Engineer: What is the target?

Analyst: It is the sulfur carrier subunit of a bacterial molybdopterin synthase. The site spans a short helix, neighbouring strands and loops, and the glycine-rich tail.

Engineer: The target sequence is: MTVKVRFFAVLRERTGVSSTVLTFEGSPSVHEAWQLLQQQYPVLGPFSECVTFAVNREYVNQHHRLHDGDELALIPPVSGGCDREVQ

The starting antibody Fv is: VH: EVQLQQSGAELVKPGASVKISCKASGYTSTFVYDNWVKQSRGKSLEWIGYIEPSLDKTNYNQRFKGKATLTVDKSSSTAYIQLNSLTSEDSAVYYCARIVMEESSAMAYWGQGTSVTVSS VL: DIVMTQTTSSLSASLGDRVTISCRASQDVSDLVNWYQQKPDGTVKLLLYYTSSLQSGVPSRFSGSGSGTDYSLTISNLEPEDIATYYCQQIKYSPLTFGGGTKLEIK

Predicted structure:
Amino acid sequence: MTVKVRFFAVLRERTGVSSTVLTFEGSPSVHEAWQLLQQQYPVLGPFSECVTFAVNREYVNQHHRLHDGDELALIPPVSGGCDREVQ
Amino acid sequence: EVQLQQSGAELVKPGASVKISCKASGYTSTFVYDNWVKQSRGKSLEWIGYIEPSLDKTNYNQRFKGKATLTVDKSSSTAYIQLNSLTSEDSAVYYCARIVMEESSAMAYWGQGTSVTVSS
Amino acid sequence: DIVMTQTTSSLSASLGDRVTISCRASQDVSDLVNWYQQKPDGTVKLLLYYTSSLQSGVPSRFSGSGSGTDYSLTISNLEPEDIATYYCQQIKYSPLTFGGGTKLEIK
């Protein structure tokens, strides 16, 4: 199965790409896809606990199951840093 | 393209409340943040806060908690700011500004501003 | 709160000049700086985001640079429509804070 991934805002600037494609065997959760993305793009690590997820333009939680052809959007907080450790 | 139209100027007495509208038209994105910005005469821009319409989630500048309340009416694509217990220090131009997260975290689209004058 | 300081509050220049407007953050903001133009009629427009990324529809004579705490906006070949006040904004930390503004006048 394949999933299209969209990087929004600062995530796009840090990864250098607006989108990528993930290929899986089986039906992964959003959480599993997010872990793989952080392995492929280590620059995402600082955002590991402050990214919001959407599938096919609807907000979902990390337990949501992905299907072939889904679009996963990664949405950072409005303040471009993950600011739970500062301020 | 996105256009933001704000309600007209307000002249009010101290202690009153006002509610300013900001209607979005044109292309509509799911992942937007509607911000409000204050500018007193001859002064800089001051961020009040934002609301995310899909989640009805707000984030306020601490300086405006209790003064400002941000809401949204999703059916009319209209964001609102309510300002309470008005004093002369609240006299300013108030802007709405939209972040479209697919594009950036910058306030890319601005309303024309709404002048609020609090007179005694 | 992060303080954004634009030391120059007013600047006069001639048509065709290259103008640089400075903005300093009270701590590192990791290039998360936007620039806005406010015309005399009050109209506000985004020019640049993330220090150097040009917003769609903004002329290429506008450019931005900087890192850490020091940022700048450059206008090459100043034109009459560039009469405005220019604001920097940091977006690394909440609350999102603006600089004090730099008013640009044409001689």

Numbering runs sequentially along each chain. How does the Fv sit?

Analyst: All structures and binding changes here come from computation, not measurement. VH covers the target's Phe8, Arg57, Tyr59, Ile75 and Val78, while VL meets the helix around Glu13 and the tail around Gly80.

Engineer: The first step is VH Thr30Trp, in CDR-H1. What happens?

Analyst: It is predicted to weaken binding. Threonine only grazes the target's Arg57, whereas tryptophan packs against it, so the contacts don't explain the loss. The starting design remains the incumbent.

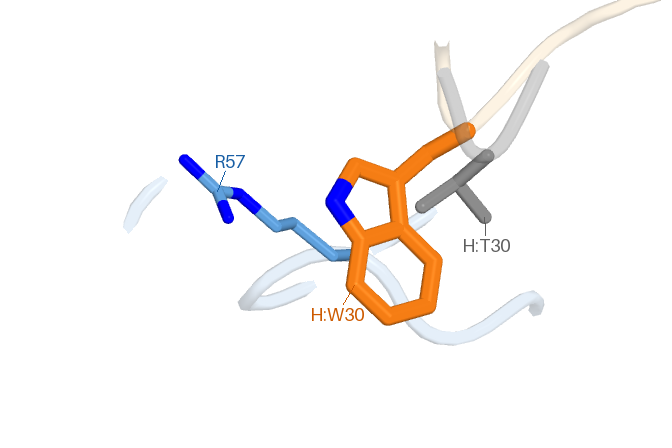
VH Thr30Trp beside the target's Arg57, with the old side chain gray, the new one orange and target residues blue. Throughout, dashed lines are the polar contacts of just the one model drawn; the text counts only contacts that most of the models share.

Engineer: What about VH Ser29Leu with VL Ser53Asp?

Analyst: Predicted binding stays about the same, so neither is kept. VH position 29 makes no stable contact either way. In CDR-L2, aspartate replaces a marginal contact with a like charge near the target's Glu13, at no evident net cost.

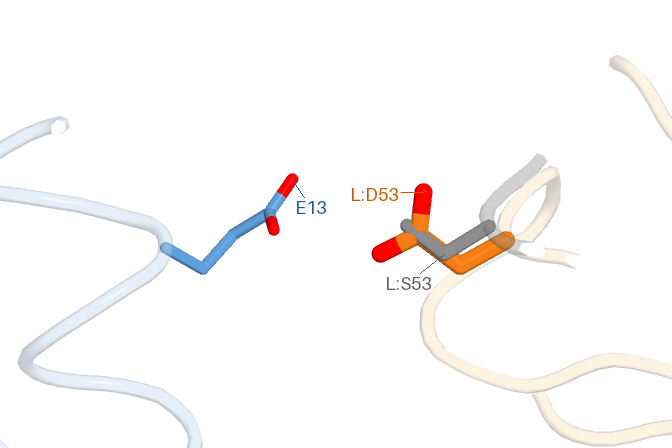
VL Ser53Asp near the target's Glu13.

Engineer: And VH Glu52Ile with VH Glu102Asp?

Analyst: The pair is predicted to weaken binding sharply and is dropped. In CDR-H2, isoleucine gives up glutamate's hydrogen bond and packing with the target's Tyr59. In CDR-H3, aspartate loses the salt bridge to the target's Arg57, probably because it is shorter. Either loss could contribute.

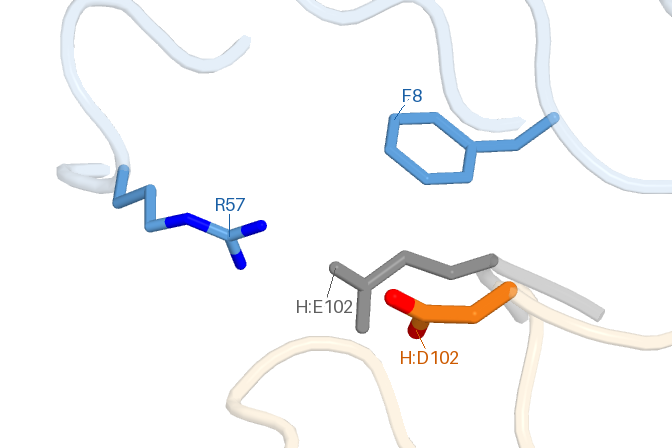
VH Glu102Asp with the target's Phe8 and Arg57.

Engineer: Next is VH Glu102Lys with VL Ser30Pro.

Analyst: A large weakening is predicted, so the incumbent stays. Lysine keeps the backbone hydrogen bond to the target's Arg12 but loses the Phe8 packing and Arg57 salt bridge. A positive charge likely suits this arginine-rich patch poorly. In CDR-L1, serine and proline both just brush Arg14.

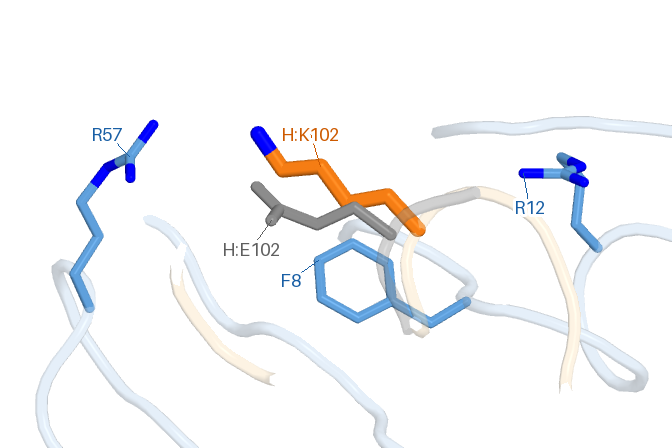
VH Glu102Lys with the target's Phe8, Arg12 and Arg57.

Engineer: What does VH Glu102Leu do alone?

Analyst: It is predicted to weaken binding greatly and is discarded. Leucine preserves the Phe8 packing and the backbone bond to Arg12, losing only the salt bridge with the target's Arg57. That points to glutamate's charge as the important feature.

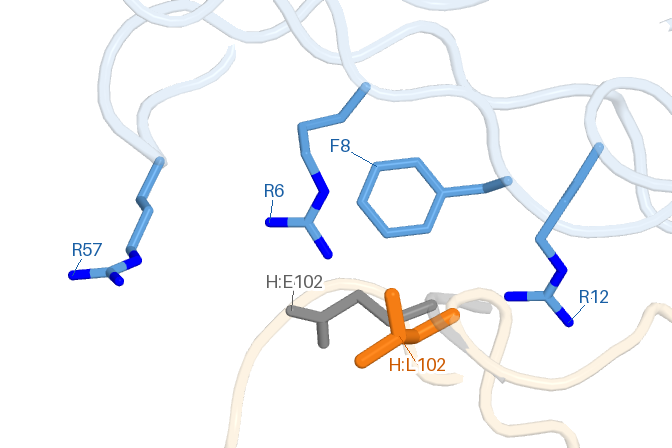
VH Glu102Leu among the target's Arg6, Phe8, Arg12 and Arg57.

Engineer: How do VL Ile91Ser and VL Lys92Arg fare, in CDR-L3?

Analyst: Together they are predicted to strengthen binding, and this becomes the incumbent. Their own contacts hardly change: position 91 keeps its backbone hydrogen bond with the target's Gly80, and 92 still skims the tail. Elsewhere, VL Leu32 gains packing on Val10, VH Thr30 on Arg57, and VL Tyr50 moves its hydrogen bond from Val10's backbone to Arg14. The Fv may settle differently, but neither replacement can be credited alone.

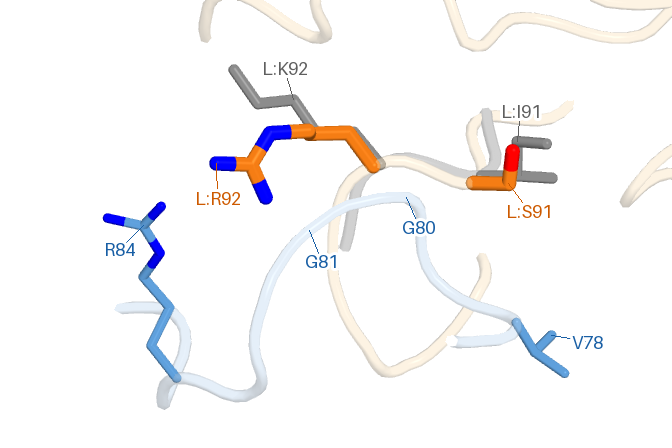
VL Ile91Ser and Lys92Arg with the target's Val78, Gly80, Gly81 and Arg84.

Engineer: What about VL Tyr50Gln, in CDR-L2?

Analyst: Binding is predicted to weaken, so tyrosine stays. Glutamine still packs on the target's Glu13 but loses the hydrogen bond to Arg14. Tyrosine's ring and longer reach probably suit this helix better.

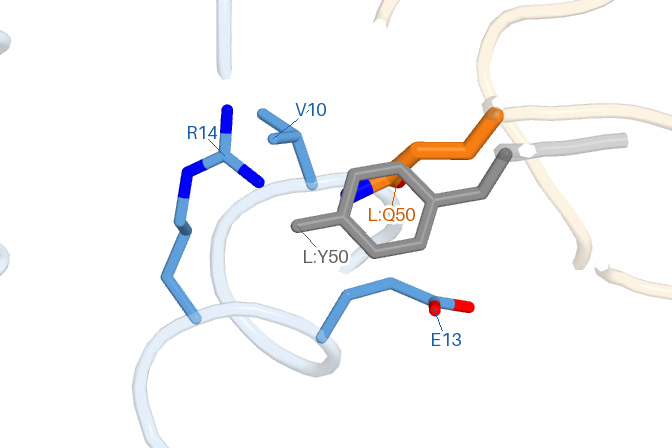
VL Tyr50Gln with the target's Val10, Glu13 and Arg14.

Engineer: And VH Thr30Ser with VL Ser94Glu?

Analyst: The prediction is essentially unchanged, as is the incumbent. Serine gives up the packing and hydrogen bond that threonine now makes with the target's Arg57. VL position 94 stays at the fringe of Ser79, while VL's N-terminus gains contacts with Glu85, including a like-charge approach. These effects may be minor or may cancel.

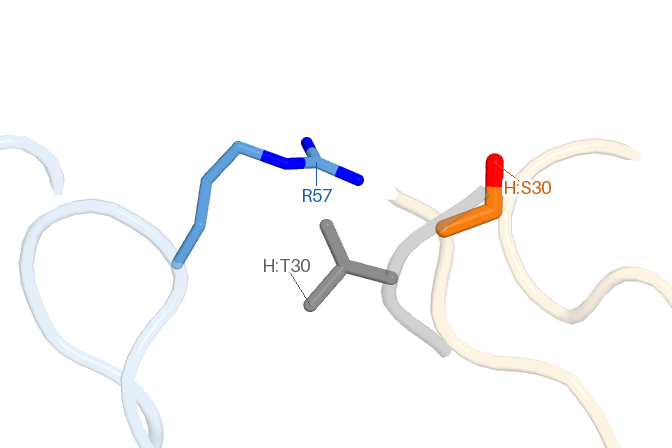
VH Thr30Ser beside the target's Arg57.

Engineer: What comes of VH Glu103Asn, in CDR-H3?

Analyst: This replacement is predicted to strengthen binding and joins the incumbent. Both residues hydrogen-bond to the target's Arg12 through their backbone. Nearby, VH Met101 gains packing on Phe8 and Ile75, and VH Glu102 adds a salt bridge to Arg6, though VH Thr30 loses its Arg57 packing. Asparagine may let the loop seat better.

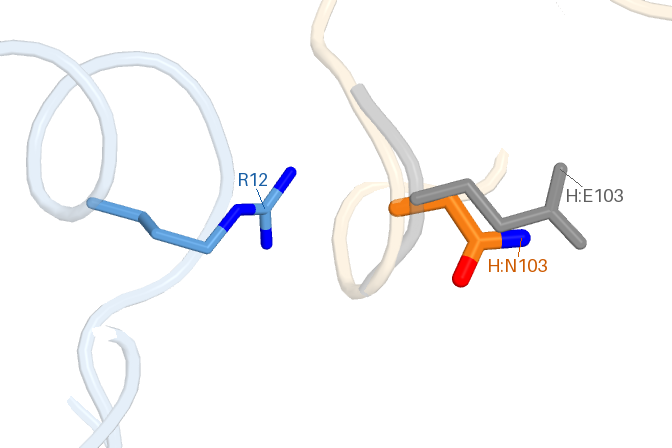
VH Glu103Asn beside the target's Arg12.

Engineer: And VH Ile99Thr, in the same loop?

Analyst: Weaker binding is predicted, so isoleucine is retained. It packs on the target's Val78, whereas the smaller, more polar threonine makes no lasting contact. VH Ser105 picks up packing on that valine, apparently without compensating.

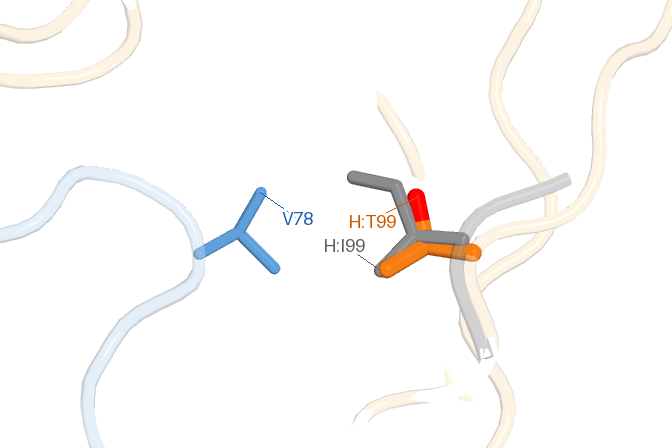
VH Ile99Thr near the target's Val78.

Engineer: Next is VH Tyr50Asp with VL Leu96Arg.

Analyst: They are predicted to weaken binding and are dropped. In CDR-H2, aspartate loses tyrosine's packing on the target's Val78, which VL position 96 only grazes before and after. Charges beside a nonpolar valine are plausibly unfavorable. VL Arg92 gains tail contacts, but VH Met101 loses Phe8.

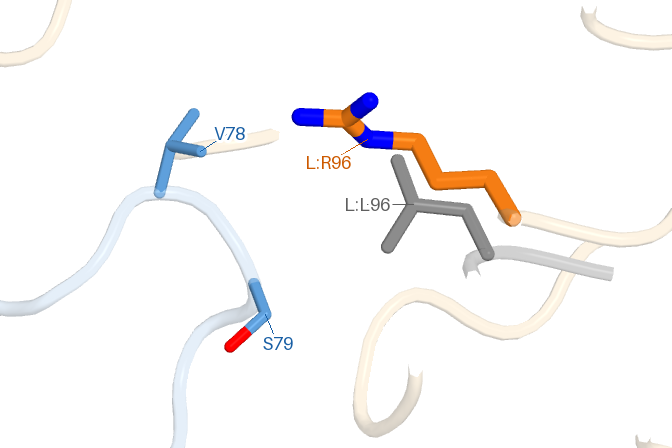
VL Leu96Arg with the target's Val78 and Ser79.

Engineer: What about VH Leu55Phe with VH Glu102Tyr?

Analyst: Predicted binding weakens sharply, and the incumbent holds. In CDR-H2, phenylalanine packs on the target's Tyr59 as leucine does, though VH Glu52 loses its packing there. Tyrosine at 102 keeps Phe8 but forfeits the salt bridges to Arg6 and Arg57, the likelier cause given the leucine result at 102.

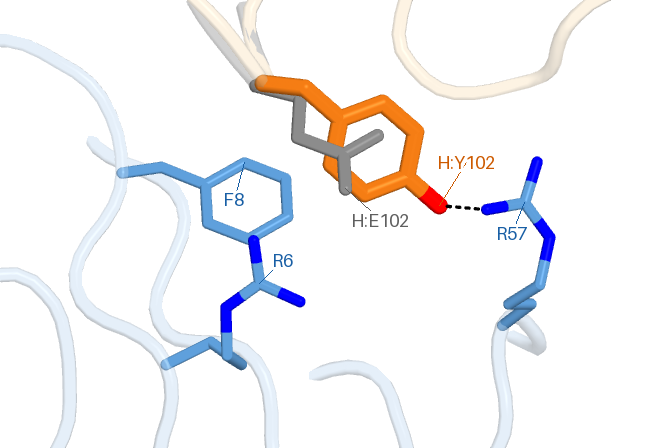
VH Glu102Tyr with the target's Arg6, Phe8 and Arg57.

Engineer: And VH Glu52Gly with VL Tyr50Ile?

Analyst: These are predicted to weaken binding greatly, so neither stays. Glycine abandons the target's Tyr59, and isoleucine keeps Glu13 but loses Arg14. Other contacts shift too, including loss of the bridge from VH Glu102 to Arg6, so the replacements' shares are unclear.

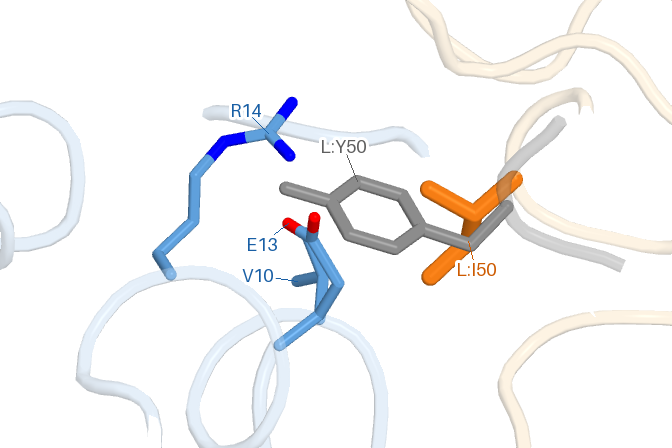
VL Tyr50Ile with the target's Val10, Glu13 and Arg14.

Engineer: How about VH Tyr33Gln with VL Tyr50Arg?

Analyst: The pair is set aside, with much weaker binding predicted. In CDR-H1, glutamine still packs on the target's Val78, but VH Met101 loses Pro76 and Val78. Arginine gains a salt bridge to Glu13 while losing Arg14. The new bridge apparently cannot offset what goes with the two tyrosines.

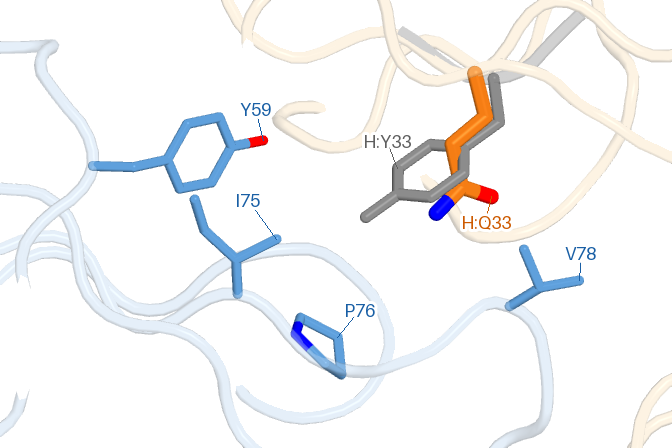
VH Tyr33Gln with the target's Tyr59, Ile75, Pro76 and Val78.

Engineer: What do VH Met101Ile and VL Ser53Arg do?

Analyst: They are predicted to strengthen binding, giving a new incumbent. Isoleucine keeps the target's Ala9, Ile75 and Pro76 but lets go of Phe8 and Val78. Where serine scarcely reaches Glu13, arginine packs against it and forms a salt bridge. That pairing is a plausible contributor, though neither replacement is tested alone.

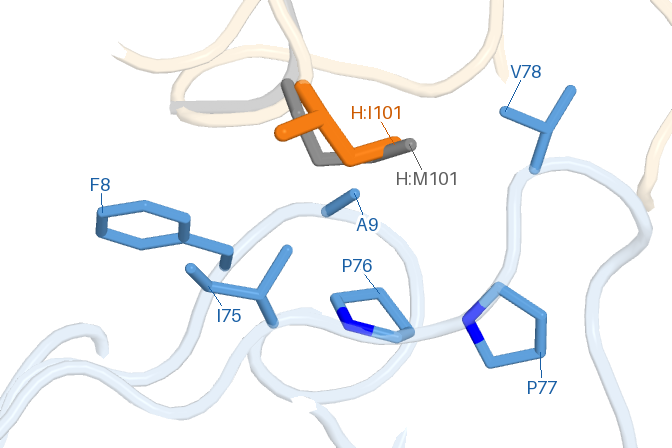
VH Met101Ile with the target's Phe8, Ala9, Ile75, Pro76, Pro77 and Val78.

Engineer: And VH Ser104Thr with VL Arg92Lys?

Analyst: No appreciable change in binding is predicted, and neither is adopted. Both are conservative and peripheral, with VH position 104 brushing the target's Ala9 and VL position 92 the tail, before and after. VL Leu96 gains packing on Ser79 without evident benefit.

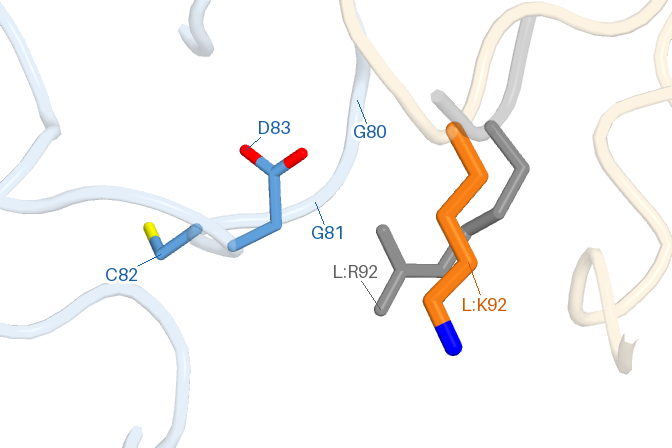
VL Arg92Lys with the target's Gly80, Gly81, Cys82 and Asp83.

Engineer: Which design is best overall?

Analyst: The incumbent, carrying VH Met101Ile and Glu103Asn with VL Ser53Arg, Ile91Ser and Lys92Arg. It is predicted to bind far more strongly than the start, with a confidently modelled interface. Its sequence is: VH: EVQLQQSGAELVKPGASVKISCKASGYTSTFVYDNWVKQSRGKSLEWIGYIEPSLDKTNYNQRFKGKATLTVDKSSSTAYIQLNSLTSEDSAVYYCARIVIENSSAMAYWGQGTSVTVSS VL: DIVMTQTTSSLSASLGDRVTISCRASQDVSDLVNWYQQKPDGTVKLLLYYTSRLQSGVPSRFSGSGSGTDYSLTISNLEPEDIATYYCQQSRYSPLTFGGGTKLEIK

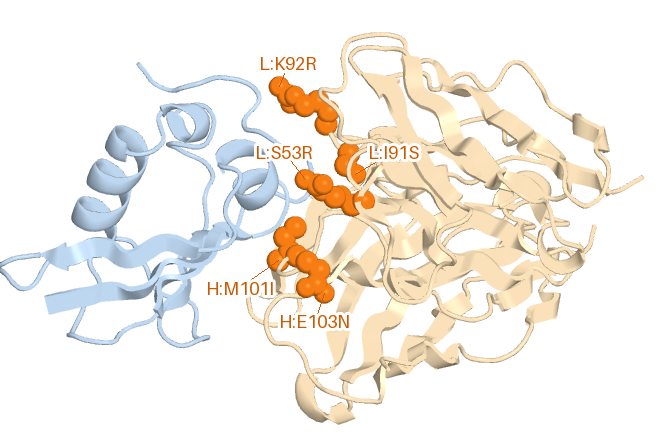
The whole final complex, with the target pale blue, the binder pale orange and side chains that differ from the start as orange spheres.

Engineer: So what does this target want from a binder?

Analyst: The predictions most clearly favor glutamate at VH 102, reaching the target's Arg6 and Arg57, with asparagine at VH 103. They favor nonpolar and aromatic packing: VH Ile99, Tyr33 and Tyr50 around Val78, VH Ile101 on Ala9, Ile75 and Pro76, and the untested VH Phe31 against Phe8 and Tyr59. At the helix, they favor VL Tyr50, although its Arg14 bond is absent from the final model.

Paired steps give less certain support to VH Glu52 hydrogen-bonding Tyr59, VL Arg53 facing Glu13, and VL Ser91, whose backbone meets Gly80. The predictions argue against shortening, neutralizing or reversing the charge-bearing side chain at VH 102, putting tryptophan at VH 30, or trading the nonpolar cover of Val78 for polar or charged groups.